The target was the co-chaperonin GroES from Campylobacterales.

Target sequence: MKFTPLGERVLIQRLEEDTKTSSGIIIPDNVKEKPLMGKIEALGEKATKECPALKKDQVVMFEKYKGSEVKLDNEEYIVLEVEDILGIIEK

Starting binder sequence: SSEVVKKLRKYAEQGDIEKVIEVLDNFFKKNPEFAKVLAVPYELLKKRKKKKLVRKMIKVIEAFYS

Computed backbone of the complex, before any changes:
Amino acid sequence: MKFTPLGERVLIQRLEEDTKTSSGIIIPDNVKEKPLMGKIEALGEKATKECPALKKDQVVMFEKYKGSEVKLDNEEYIVLEVEDILGIIEK
Amino acid sequence: SSEVVKKLRKYAEQGDIEKVIEVLDNFFKKNPEFAKVLAVPYELLKKRKKKKLVRKMIKVIEAFYS
């Protein structure tokens, strides 16, 4: 499957959140709008140009209810603008 | 850490994005792990100078200290 987002967008495959992970990032339980996590599957040309720190296969944190959900080959993805990325998560 | 958030909020409310960037630069020197985490909104803030990007960074910083 080949999908490349246009403009300042990235294609993200959503990951299930685990608050007990061994990562250094802890999401407080008292936050009602918990951020989502996803892996970057593809980047638009302008997304790479605007944000050189973004790379394929990185795990990023982004706000809930942002982006457009798409289904490609029975897999769920999100097309998200770079401004809606909250942070890069490293393990 | 709460002091950094207070300064970020203050300067963002004033629209003084250059001072916001100065505060962030000092914060990243003392806390290098945040420079990697916040690289995207920081890069965009320098180019676009939008208050909403400062608010996003505050949200992440506060999550570490809550």
């Amino acid at each position: 499957m080949k999908f490349t987002p246009l403009g300042e967008r990235v294609l993200i495959q959503r990951l299930e959140e685990d608050t007990k992970t061994s990562s250094g990032i802890i999401i407080p339980d008292n936050v009602k709008e918990k951020p989502l996590m996803g892996k970057i599957e593809a980047l638009g040309e302008k997304a790479t140009k605007e944000c050189p720190a973004l790379k394929k296969d990185q795990v990023v944190m982004f706000e809930k209810y942002k982006g457009s959900e798409v289904k490609l080959d029975n897999e769920e993805y999100i097309v998200l603008e770079v401004e809606d990325i909250l942070g890069i998560i490293e393990k | 850490s709460s002091e950094v958030v207070k300064k970020l909020r203050k300067y963002a409310e004033q629209g003084d994005i250059e001072k916001v960037i100065e505060v962030l630069d000092n914060f990243f020197k003392k806390n290098p792990e945040f420079a990697k985490v916040l690289a995207v909104p920081y890069e965009l803030l320098k180019k676009r100078k939008k208050k909403k990007l400062v608010r996003k960074m505050i949200k992440v910083i506060e999550a570490f200290y809550s």

All structures and binding effects described here were computed, not measured.

The first design carried K36N/A63Y. Binder Lys36 had only grazed target Ile88, and binder Ala63 had brushed target Ile26 and Pro28. The variant's predicted affinity came out ahead of the starting binder's, and it became the current lead. Asn36 hydrogen-bonded to target Glu90, Tyr63 lay against target Pro35 and Met61, and binder Phe64 also reached that methionine. The larger ring probably buried more nonpolar surface, although its contribution could not be separated from the hydrogen bond's.

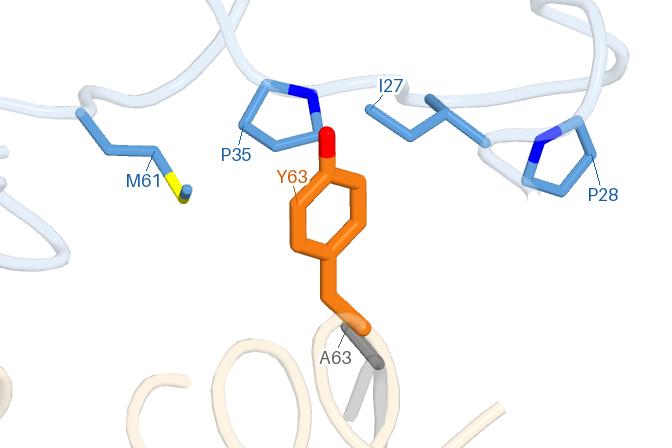
A63Y, with the old side chain in gray, the new one in orange, and target Ile27, Pro28, Pro35 and Met61 in blue. Only one of the repeated predictions is pictured each time, with dashes for its possible hydrogen bonds; a bond that most other predictions lack is treated as absent in the text.

V40F/S66F changed binder Val40, nestled among target Cys51, Leu54, Ile85 and Ile88, and binder Ser66, which skimmed target Ile26. This design was predicted to lose affinity relative to the current lead. Phe40 kept the valine's partners and added target Val82, while Phe66 found no lasting partner. However, binder Leu44 lost target Cys51 and Val82, and binder Arg48 lost its salt bridge to target Glu50, suggesting that Phe40 crowded its neighbors.

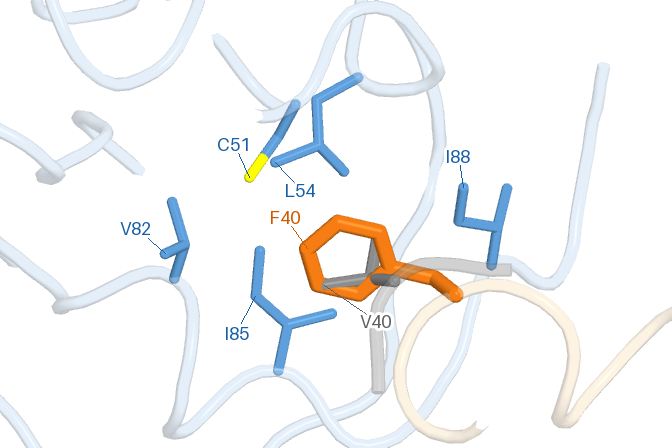
V40F among target Cys51, Leu54, Val82, Ile85 and Ile88.

L44M/R48H replaced binder Leu44, which rested on target Cys51, Val82 and Glu83, and binder Arg48, which formed salt bridges with target Glu8, Glu50 and Glu83. In a word, predicted binding was worse, and by a wide margin. The binder could not be placed reliably on the target. Histidine, short and mostly uncharged, was probably a poor match for the glutamates, though methionine may also have contributed.

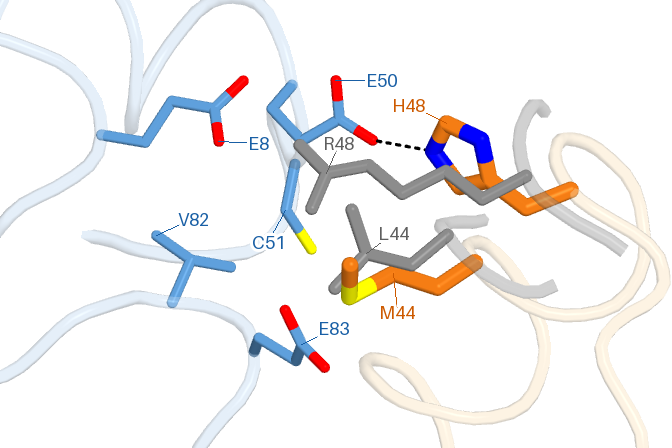
L44M/R48H with target Glu8, Glu50, Cys51, Val82 and Glu83.

L44W/K56Y changed the same leucine along with binder Lys56, which paired with target Glu63 and Asp84 and touched target Leu86 and the Glu83 backbone. With these replacements, the binder was expected to bind far more loosely than the current lead. No dependable binding arrangement emerged. Excess bulk and lost charge pairing were both plausible causes.

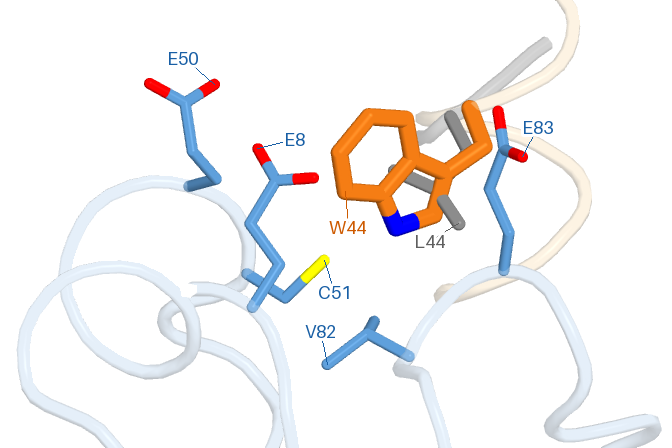
L44W with target Glu50, Cys51, Val82 and Glu83.

In K47A/K59H, binder Lys47 had hydrogen-bonded to the backbone of target Glu50, and binder Lys59 had formed a salt bridge with target Glu63. The pair was a predicted loss for binding. Ala47 scarcely reached target Glu50, and His59 only brushed target Glu33, Pro35 and Leu86. Removing positive charges beside an acidic surface likely reduced the attraction.

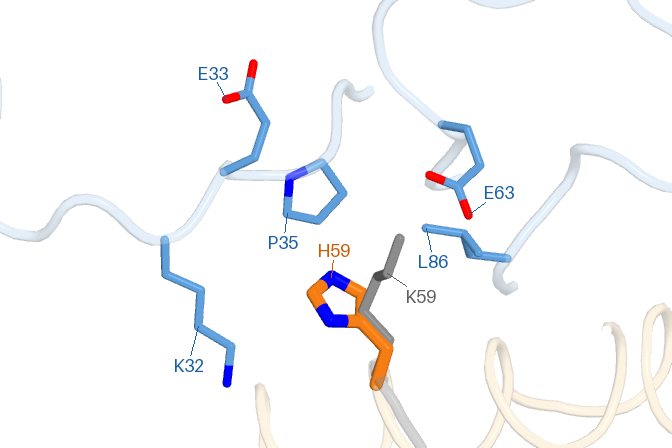
K59H near target Glu33, Pro35, Glu63 and Leu86.

A39G/S66A altered binder Ala39 and Ser66, which lightly touched target Ala53 and Ile26, respectively. In the model, it seemed to diminish affinity sharply. Neither new residue held a steady contact, but such small changes did not explain the result. Glycine may have destabilized the binder's third helix, which carried much of the interface.

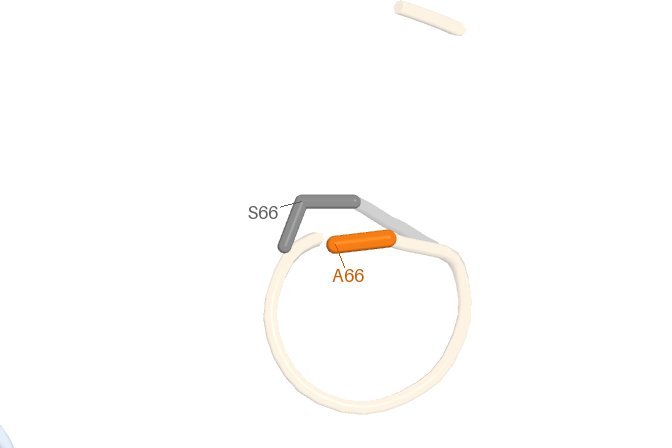
S66A, with no target residue close enough to be drawn.

K47R/R48Y exchanged binder Lys47, bonded to the target's Glu50 backbone, and binder Arg48, paired with the target's cluster of glutamates. Its computed affinity fell far behind that of the current lead. The binder's position was uncertain, so no new contacts could be assigned. An arginine next door apparently could not make up for the one removed.

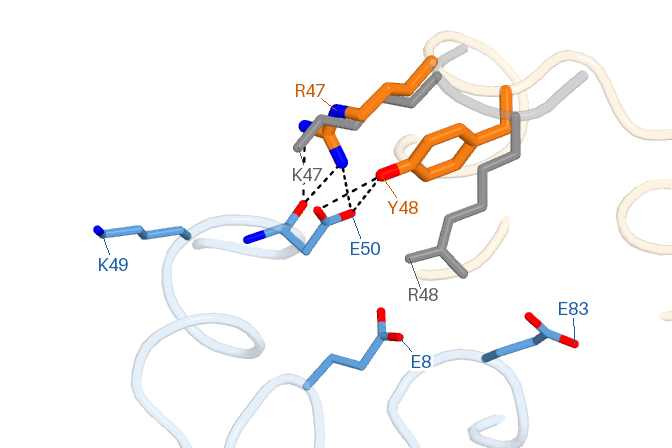
K47R/R48Y with target Glu8, Lys49, Glu50 and Glu83.

N36Q/K52F replaced binder Asn36, hydrogen-bonded to target Glu90, and binder Lys52, salt-bridged to target Glu83. The design was expected to keep roughly the affinity of the current lead, which stayed in place. Gln36 only grazed target Ile88 and Glu90, while Phe52 leaned on target Glu83. New packing may have offset the lost polar interactions, or those interactions may have contributed little.

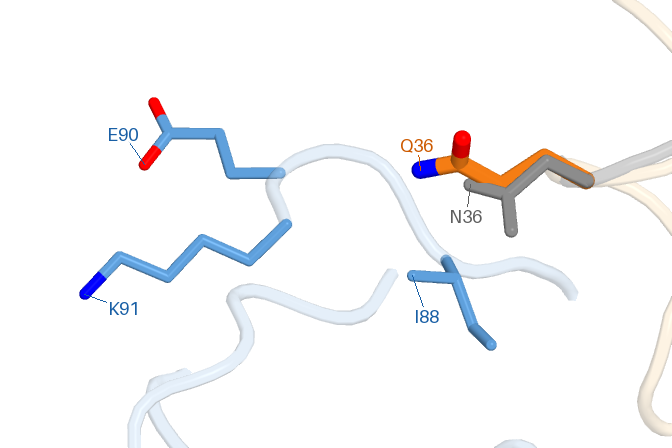
N36Q beside target Ile88, Glu90 and Lys91.

V37L/K47D involved binder Val37, whose backbone hydrogen-bonded to that of target Ile88, and binder Lys47, the partner of target Glu50. The prediction for binding, in a word, was worse. Leu37 preserved the backbone bond, and binder Tyr63 and Phe64 gained nonpolar contacts, but Asp47 had no stable partner. Repulsion between the aspartate and target Glu50 was a reasonable explanation, though it was not tested alone.

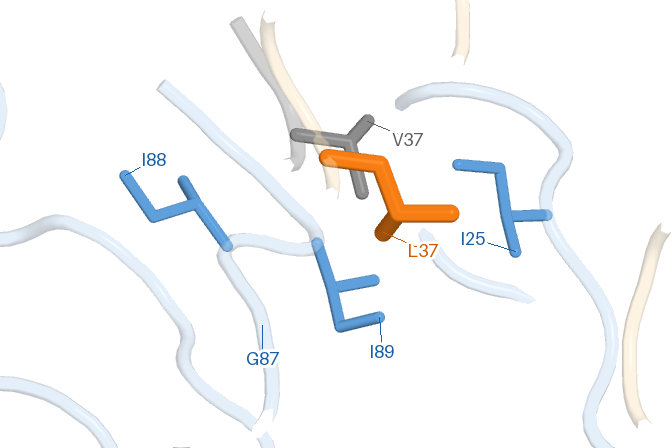
V37L near target Ile25, Gly87, Ile88 and Ile89.

P41L/R48H changed binder Pro41, seated against target Leu86, and the glutamate-bound binder Arg48. So modified, the binder was predicted to hold the target much more loosely. Leu41 still met target Leu86, but His48 offered only a hydrogen bond to target Glu50. The missing salt bridges probably mattered, although replacing proline could also have reshaped the helix.

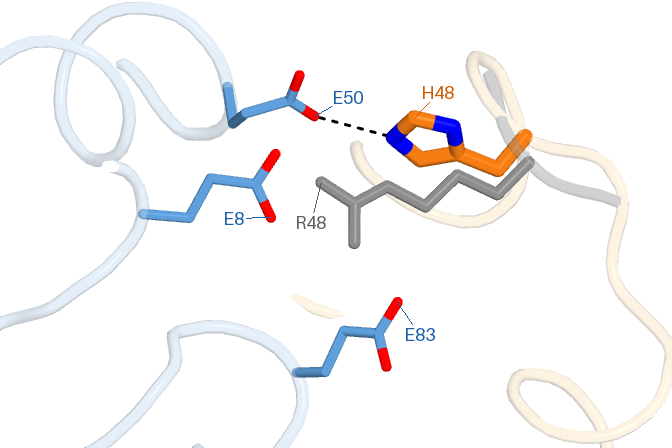
R48H with target Glu8, Glu50 and Glu83.

L38I/L44M replaced binder Leu38, in marginal contact with target Leu86, and binder Leu44, set against target Cys51, Val82 and Glu83. The result was a large computed loss for binding. No trustworthy complex was available to explain it. Isoleucine favors helices less than leucine does, and methionine is more flexible, so either conservative change might have disturbed the fit.

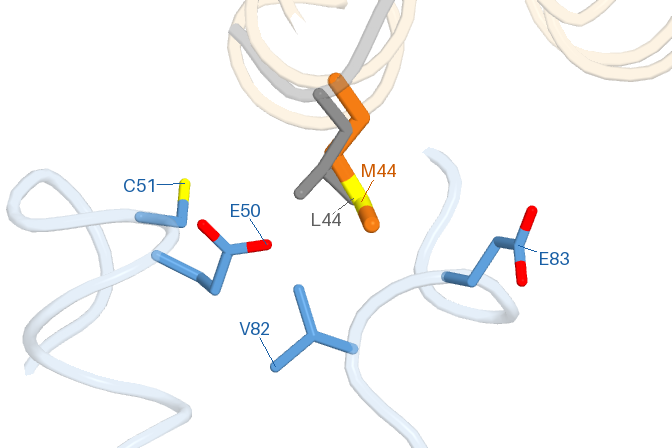
L44M with target Glu50, Cys51, Val82 and Glu83.

R48N/K50R altered binder Arg48, amid the target glutamates, and the binder's loop residue Lys50, paired with target Glu83. It appeared to reduce modelled affinity greatly. Arg50 maintained its salt bridge, whereas Asn48 made no persistent contact, again suggesting a need for length and charge at position 48.

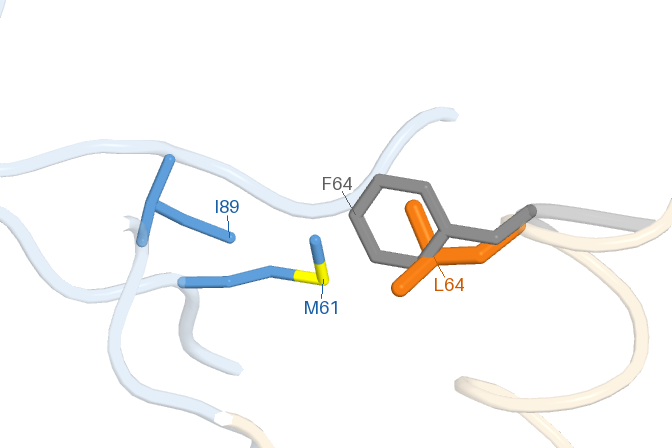

Correction of order aside, the binder's Lys47 and Phe64 were changed in the design immediately preceding that one, K47L/F64L, where they had touched the target's Glu50 backbone and its Met61 and Ile89, respectively. Predicted affinity came out about even with the current lead, which was retained. Leu47 rested on target Glu50 and binder Glu43 met target Pro52, perhaps compensating for Leu64, which lost steady contact.



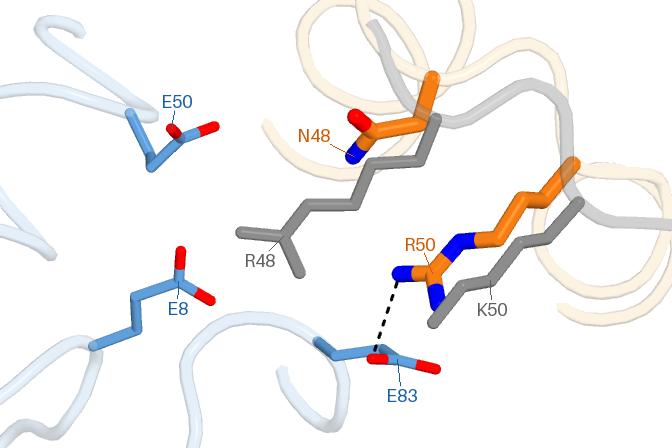
R48N/K50R with target Glu8, Glu50 and Glu83.

P41W/K59R replaced binder Pro41, on target Leu86, and binder Lys59, paired with target Glu63. The design was predicted to lose a great deal of affinity. Its placement on the target could not be resolved. Since arginine preserved the charge, the bulky tryptophan was the likelier cause, though this remained an inference.

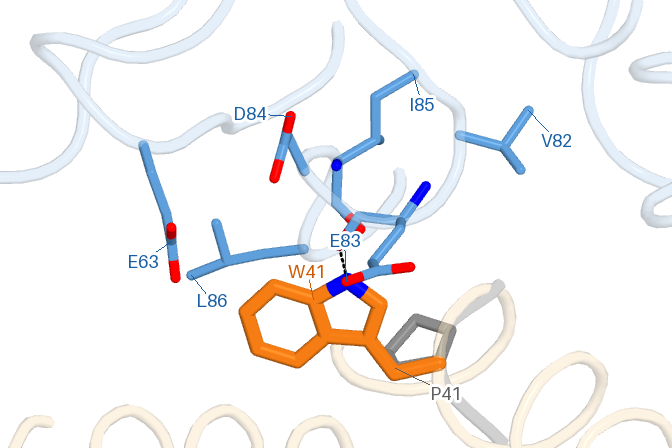
P41W near target Glu63, Asp84, Ile85 and Leu86.

V37A/R48K shortened binder Val37, backbone-bonded to target Ile88, and binder Arg48, bridged to target Glu8, Glu50 and Glu83. Put briefly, predicted binding was far worse. Ala37 kept the backbone bond, and Lys48 retained target Glu8 and Glu83 but not Glu50. Lysine may have lacked the spread of arginine's guanidinium group, although trimming the valine could also have carried a cost.

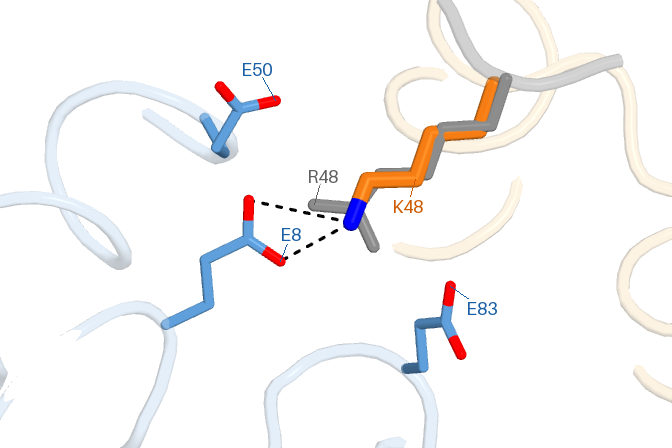
R48K with target Glu8, Glu50 and Glu83.

In L53F/K56N, binder Leu53 had hardly reached target Glu83, while binder Lys56 had engaged target Glu63, Asp84, Leu86 and the Glu83 backbone. Once these replacements were made, the binder was predicted to bind far more tightly, and it became the current lead. Phe53 pressed against target Glu83, and Asn56 gave up the salt bridges but kept the backbone hydrogen bond and the contact with target Leu86. Binder Lys52 now also paired with target Asp84, and binder Tyr63 reached target Met37, while binder Phe64 left target Met61. The binder's fourth helix may have settled more favorably, but neither replacement could be credited alone.

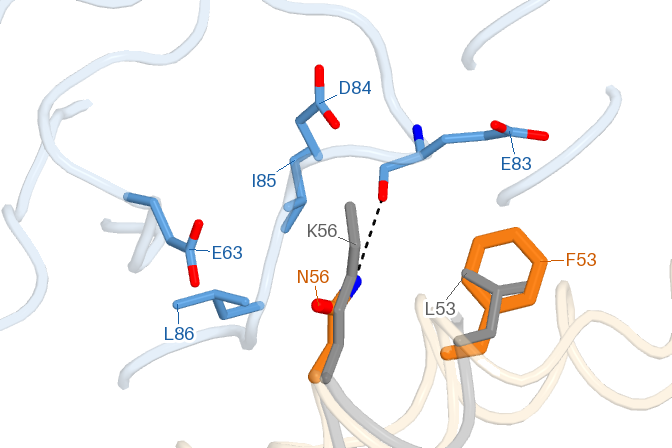
L53F/K56N with target Glu63, Glu83, Asp84, Ile85 and Leu86.

The best design overall carried K36N/L53F/K56N/A63Y. It was predicted to bind far better than the starting binder, through a confidently modelled interface.

Final binder sequence: SSEVVKKLRKYAEQGDIEKVIEVLDNFFKKNPEFANVLAVPYELLKKRKKKKFVRNMIKVIEYFYS

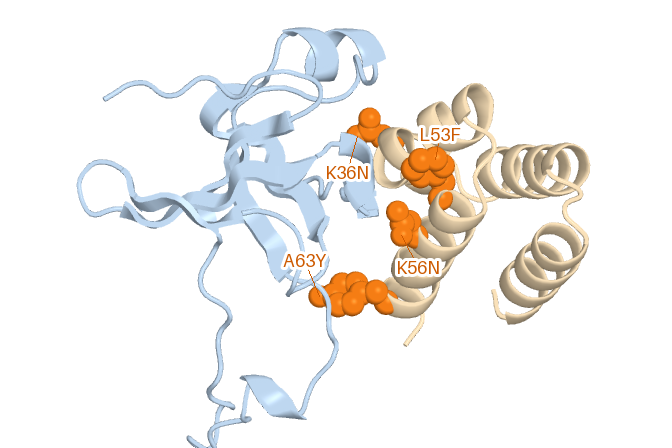
The final complex, with the target in pale blue, the binder in pale orange, and side chains that differ from the start as orange spheres.

The predictions favored a binder with compact nonpolar side chains at the center of the interface. Binder Val40 and Leu44 covered the target's Cys51, Leu54, Val82, Ile85 and Ile88, binder Pro41 and Val60 met target Leu86, and binder Val37 supplied a backbone bond to target Ile88. Beside this patch, they favored positive charge, especially binder Arg48 among target Glu8, Glu50 and Glu83, supported by lysines at binder positions 47, 50, 52 and 59. The best combination added aromatic rings at binder positions 53 and 63 and hydrogen-bonding asparagines at 36 and 56.

Designs fared poorly when they placed large rings at binder positions 40, 41 or 44, methionine at 44, glycine at 39, aspartate at 47, or any tested substitute for Arg48. Because replacements always came in pairs, these cautions were best supported for Leu44 and Arg48, where large predicted losses recurred with different accompanying changes.